Sequence variants of a minibinder against a Thermoleophilia DUF393 protein

The target is a DUF393 domain-containing protein from Thermoleophilia.

Target sequence: MANLDDRPVVLYDRDCGFCRWSLSKLLAWDRRGRLRPVALQDPEADRLLVGMGEEERMGSWHLAEPGGEVRSAGAAFEPLLRELPGGRPLSWIAARAPRLTERAYRLVSGNRTPIGKRLSERAKVRADARIAERARG

Starting binder sequence: SYRDFLIEVVKFQKEHKMFSPPGLAATILAAIAIAPSQETVKKLWDILPNVLDILDDPDNPDKYKEVKEELDKLEKILKNM

All structures and binding outcomes described here are predicted, not measured.

With the starting design as the baseline, Asp57→Glu is predicted to bind much more weakly and is dropped. Binder Asp57, in the loop after helix 3, forms a salt bridge with target Arg122, whereas the variant has no reliable docked position. Glutamate keeps the charge, which suggests that side-chain length or loop geometry also matters here.

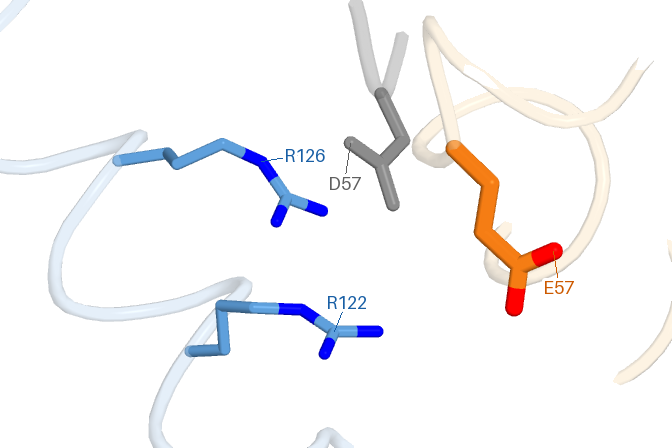
Asp57→Glu near target Arg122 and Arg126, with the old side chain in gray, the new one in orange and target residues in blue. The close-ups each come from a single predicted structure, whose polar contacts are dashed; only those that persist from model to model count as bonds in the text.

Pro22→Glu has a negative predicted effect, so the baseline stands. The proline, in binder helix 2, rests against target Trp29, and with glutamate the binder cannot be placed with confidence. A flexible, charged side chain is probably a poor substitute for a compact nonpolar ring against tryptophan.

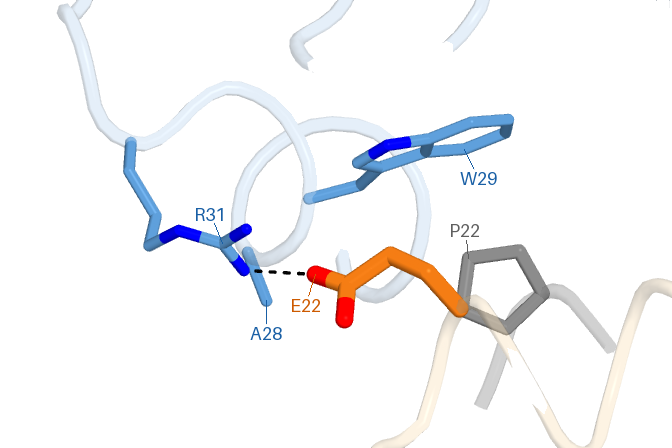
Pro22→Glu with target Ala28, Trp29 and Arg31.

Asp57→Phe is strongly disfavored by the calculation and is set aside. Phenylalanine cannot form the salt bridge to target Arg122, and no dependable complex emerges. Since an acidic and an aromatic replacement both fare badly, the loop appears to need aspartate's combination of charge and short reach.

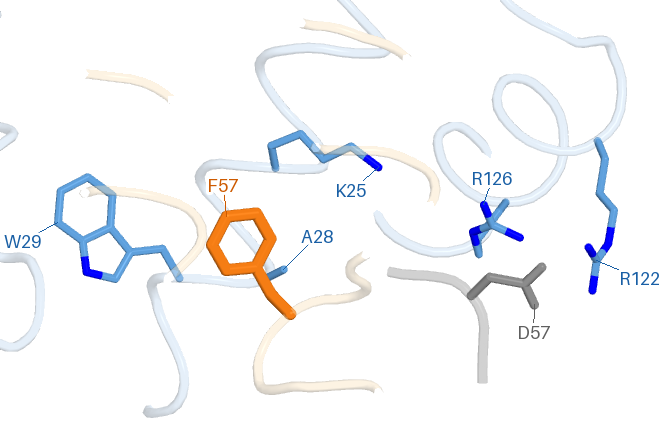
Asp57→Phe overlaid on the baseline pose, with target Lys25, Trp29, Arg122 and Arg126.

For Asp59→Gly, predicted binding is weaker, and aspartate is retained. This binder loop residue also pairs with target Arg122. Glycine removes the charge and loosens the backbone, either of which could explain why the variant's placement is uncertain.

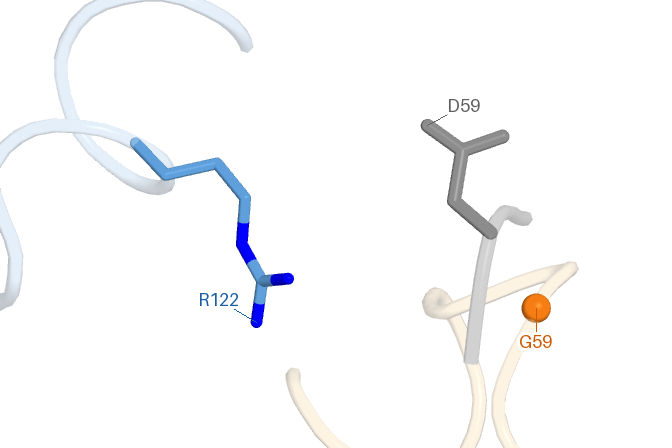
Asp59→Gly beside target Arg122.

Pro49→Val is predicted to bind much more tightly and becomes the baseline. Both side chains, in binder helix 3, lie against target Trp21 and Leu119, so the contacts alone do not explain the gain. A likely cause is the backbone: valine restores a helical hydrogen bond that proline cannot donate, while still suiting this hydrophobic patch.

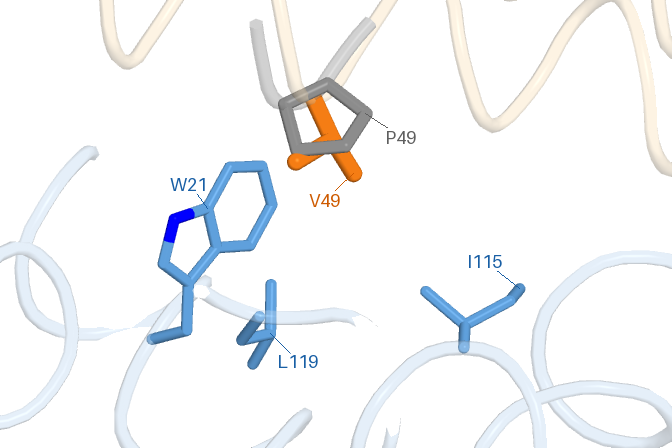
Pro49→Val with target Trp21, Ile115 and Leu119.

Pro22→Trp + Asp57→Thr has a large negative predicted effect, and neither mutation is kept. Binder Trp22 still meets target Trp29 and extends to Gly86, Gly87 and Leu90. Binder Thr57, however, only grazes target Arg126, where the baseline aspartate pairs with both Arg122 and Arg126. The lost salt bridges may outweigh the added packing, although the tryptophan could itself be harmful.

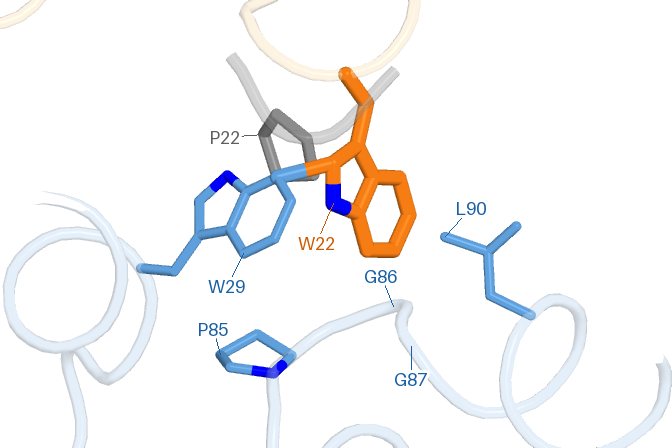
Pro22→Trp with target Trp29, Gly86, Gly87 and Leu90.

Tyr2→Leu + Ala26→Ile is favored by the calculation, and both mutations are carried forward. Binder position 2, in helix 1, has no persistent target contact with either side chain. In helix 2, Ile26 reaches target Leu90, which alanine does not. This added hydrophobic contact is a plausible source of the gain, but the two mutations are not tested separately.

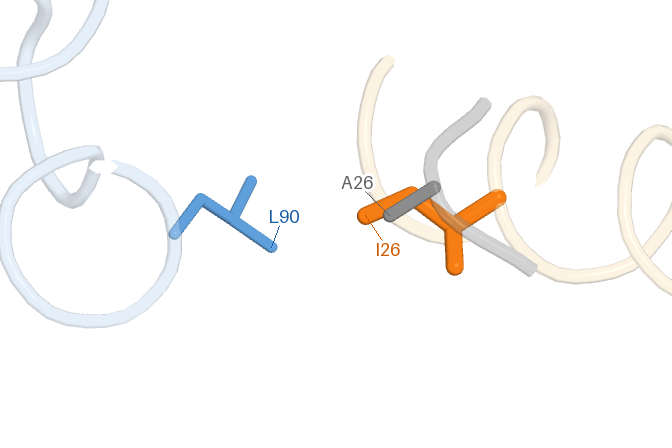
Ala26→Ile beside target Leu90.

Ile26→Met leaves predicted binding about the same, so isoleucine stays. Methionine lies against target Leu90 just as isoleucine does, suggesting that this site accepts either a branched or a linear nonpolar side chain.

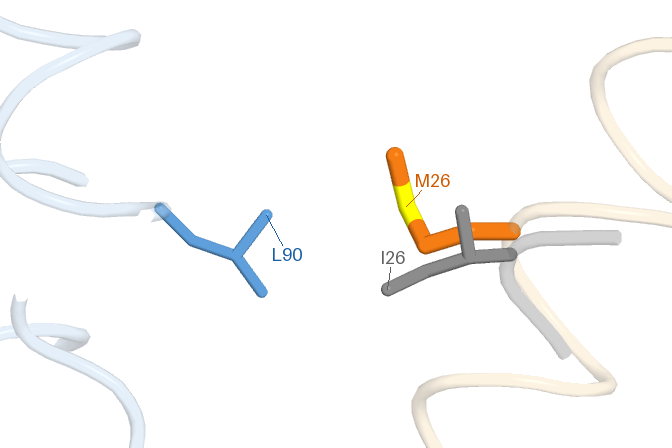
Ile26→Met beside target Leu90.

Leu52→Pro + Asp57→Ala is expected to hurt badly and is not adopted. In the baseline, Leu52 of binder helix 3 contacts target Trp21 and Lys25, and binder Asp57 pairs with target Arg122. The variant finds no well-defined binding mode. Proline probably distorts the helix while alanine removes the charge, and their shares of the loss cannot be separated.

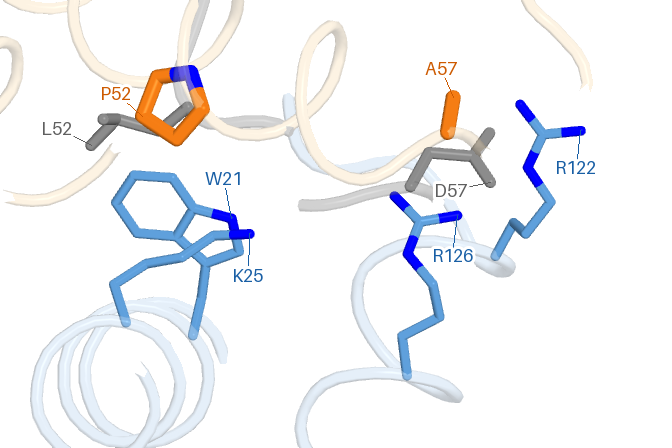
Leu52→Pro + Asp57→Ala with target Trp21, Lys25, Arg122 and Arg126.

With Asp56→Pro, predicted binding is far weaker, and the baseline is unchanged. Asp56, in binder helix 3, forms salt bridges with target Lys25, Arg126 and Arg130 and also leans against Arg126. The variant cannot be docked reliably, presumably because proline leaves this basic cluster without its partner and strains the helix.

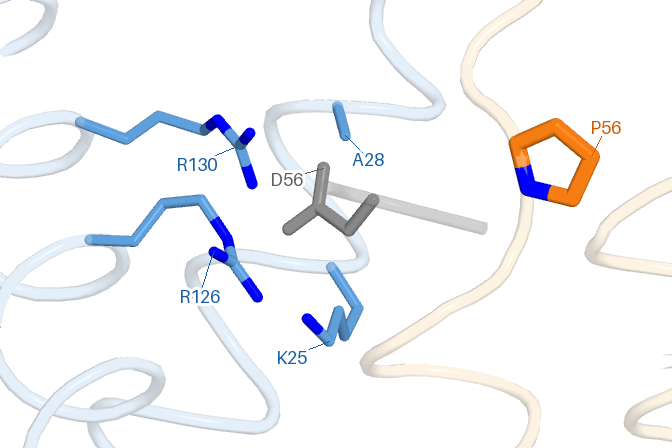
Asp56→Pro overlaid on the baseline pose, with target Lys25, Ala28, Arg126 and Arg130.

Pro22→Phe is predicted to bind much more weakly and is discarded. The binder proline's contact with target Trp29 gives way to an uncertain placement. Because phenylalanine is nonpolar, the earlier glutamate result is unlikely to reflect charge alone. Proline's small size or its constraint on the backbone fits both results better.

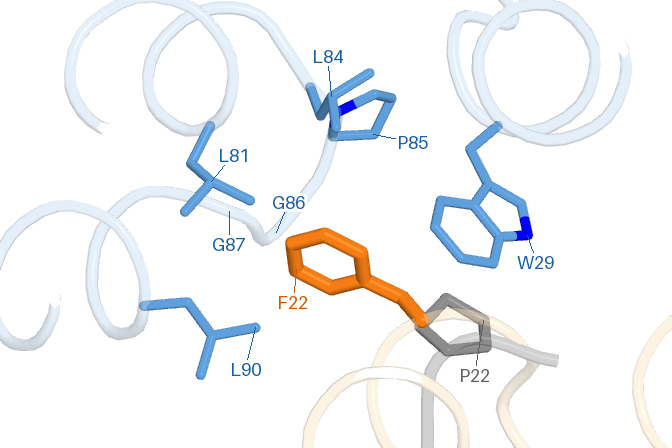
Pro22→Phe with nearby target residues including Trp29, Leu81, Leu84 and Leu90.

The predicted effect of Lys42→Met is positive, and the variant becomes the baseline. Lys42, in binder helix 3, only brushes target Arg118, whereas methionine settles against target Pro114, Ile115 and Arg118. The gain likely comes from covering this nonpolar surface and perhaps from removing a positive charge beside the arginine.

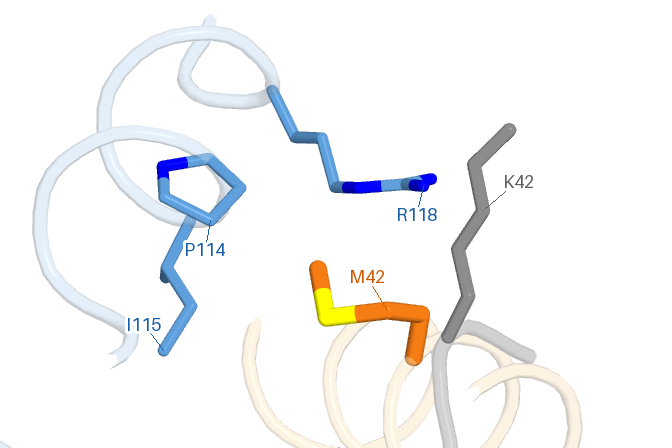
Lys42→Met with target Pro114, Ile115 and Arg118.

Pro22→Ile + Asp53→Val is heavily disfavored by the calculation, so both original residues remain. Binder Pro22 contacts target Trp29, while Asp53, in binder helix 3, makes a hydrogen bond to target Trp21 and a salt bridge to Lys25. The variant yields no trustworthy complex. Valine can make neither polar interaction, but position 22 is already sensitive, so the importance of Asp53 remains unresolved.

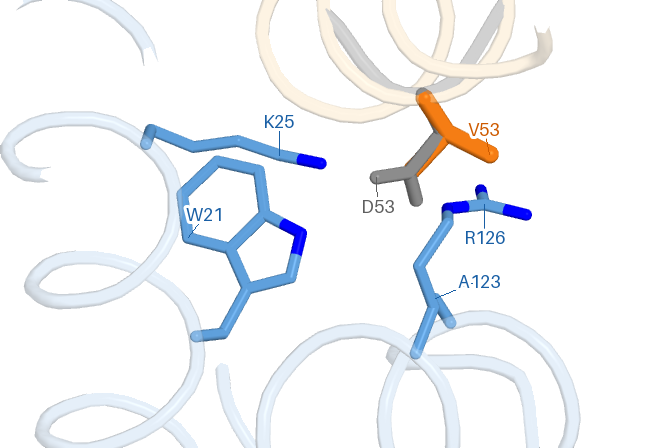
Asp53→Val overlaid on the baseline pose, with target Trp21, Lys25, Ala123 and Arg126.

Gln38→Leu + Trp45→Met is roughly neutral in the calculation and is not carried forward. In binder helix 3, Leu38 loses glutamine's hydrogen bond to target Asn111, while Met45 keeps tryptophan's contacts with target Phe18, Val108 and Ile115. Elsewhere, binder Ile32 now meets target Leu107 and Val108, and binder Ala33 meets target Leu100. The new packing may offset the lost hydrogen bond.

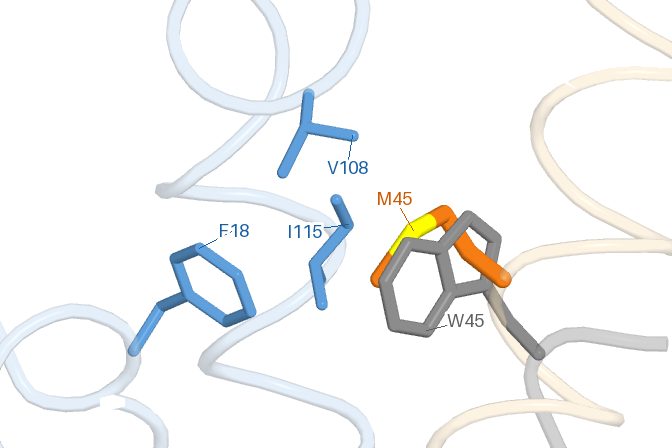
Trp45→Met with target Phe18, Val108 and Ile115.

For Leu24→Asp + Gln38→Glu, predicted binding is much weaker, and the baseline stands. Position 24, in binder helix 2, makes no lasting target contact before or after, and binder Glu38 trades the hydrogen bond to target Asn111 for a marginal contact. The preceding variant loses that bond without a net penalty, so Asp24 may be disturbing the binder's own hydrophobic packing, although the new charge at position 38 could also contribute.

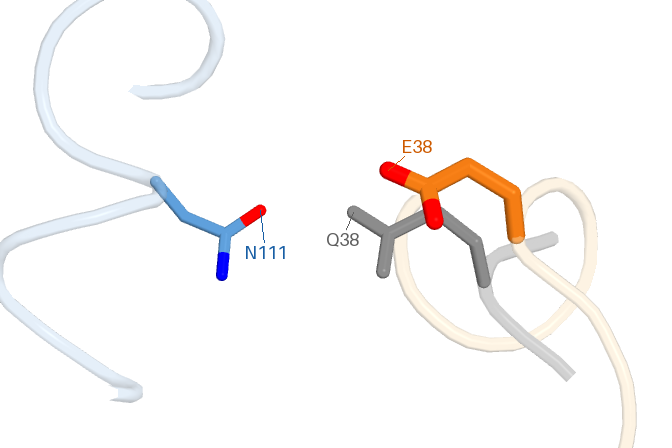
Gln38→Glu beside target Asn111.

Ile26→Tyr + Trp45→Leu is expected to help, and both mutations enter the baseline. Binder Tyr26 lies against target Leu90 and Ile93 and hydrogen-bonds to the backbone of Leu90 and Ala94. Binder Leu45 keeps target Val108 and Ile115 but exchanges Phe18 for Asn111. Binder Ile32 gains contact with target Leu107 and Val108, and binder Ala33 with target Ala104, while binder Met42 loses target Arg118. Ile32 also engages in the Met45 variant, suggesting that a smaller residue at position 45 lets helix 2 approach the target. Neither mutation can be credited alone.

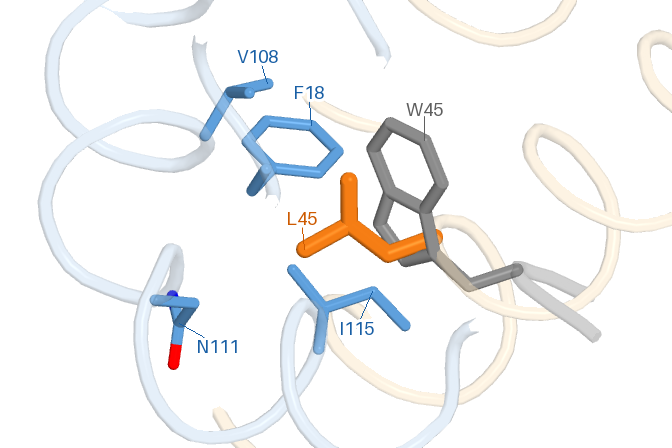
Trp45→Leu with target Phe18, Val108, Asn111 and Ile115.

Leu2→Val + Ile32→Gly has a strongly negative predicted effect and is dropped. Binder position 2 loses a glancing contact with target Leu100. In binder helix 2, Gly32 only skims target Leu107, where isoleucine fits against Leu107 and Val108. The hydrogen bonds from binder Tyr26 and the contact between binder Ala33 and target Ala104 also disappear. Glycine probably leaves a cavity and loosens the helix, though a role for Val2 is not excluded.

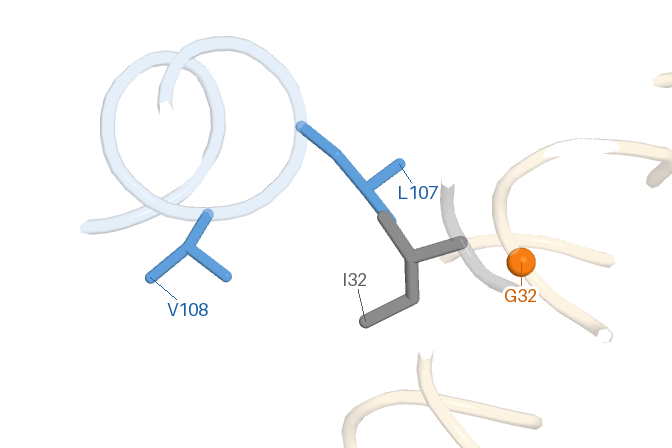
Ile32→Gly with target Leu107 and Val108.

Leu52→Tyr makes little difference to predicted binding, and leucine is retained. Tyrosine preserves the packing against target Trp21 and Lys25, but neighboring binder Asp53 loses its hydrogen bond and packing with Trp21 and its salt bridge with Lys25. Either the larger ring compensates or those interactions contribute little.

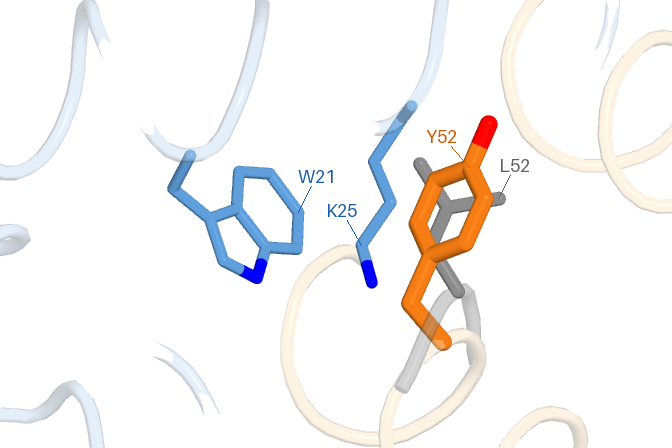
Leu52→Tyr with target Trp21 and Lys25.

The best design overall carries Tyr2→Leu + Ala26→Tyr + Lys42→Met + Trp45→Leu + Pro49→Val. Its interface is modelled with confidence, and it is predicted to bind much more tightly than the starting design.

Final binder sequence: SLRDFLIEVVKFQKEHKMFSPPGLAYTILAAIAIAPSQETVMKLLDILVNVLDILDDPDNPDKYKEVKEELDKLEKILKNM

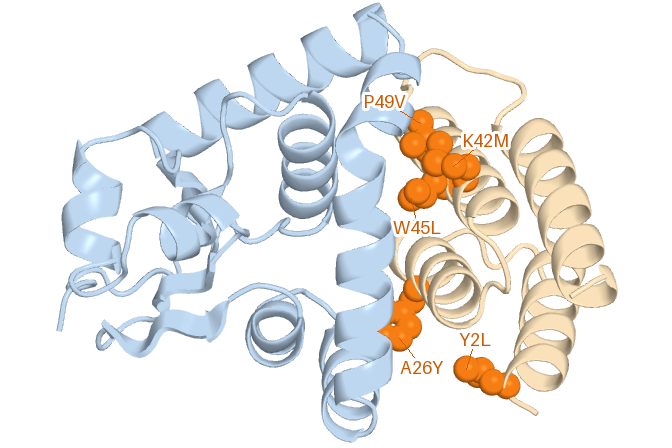
The final complex, with the target in pale blue, the binder in pale orange and side chains that differ from the start as orange spheres.

Against this target, the predictions favor a largely nonpolar face on binder helices 2 and 3, bordered by acidic residues. On helix 3, they favor Met42 against target Pro114 and Ile115, a medium-sized hydrophobic residue at position 45 against target Val108 and Ile115, and Val49 against target Trp21, Ile115 and Leu119. Position 52 accepts leucine or tyrosine. On helix 2, the preferred arrangement has Pro22 against target Trp29, Tyr26 combining packing and backbone hydrogen bonds around target Leu90, and Ile32 against target Leu107 and Val108.

For the target's basic patch, the predictions favor aspartates: binder Asp56 facing target Lys25 and Arg130, and binder Asp57 and Asp59 facing target Arg122. Binder Gln38, Asp46 and Asp53 add polar contacts with target Asn111, Arg118 and Lys25, respectively, though none is tested alone. The calculations disfavor replacing binder Pro22, placing proline within helix 3, and giving up the loop aspartates, even for glutamate at position 57. Paired mutations also suggest avoiding glycine at position 32 and a negative charge at position 24.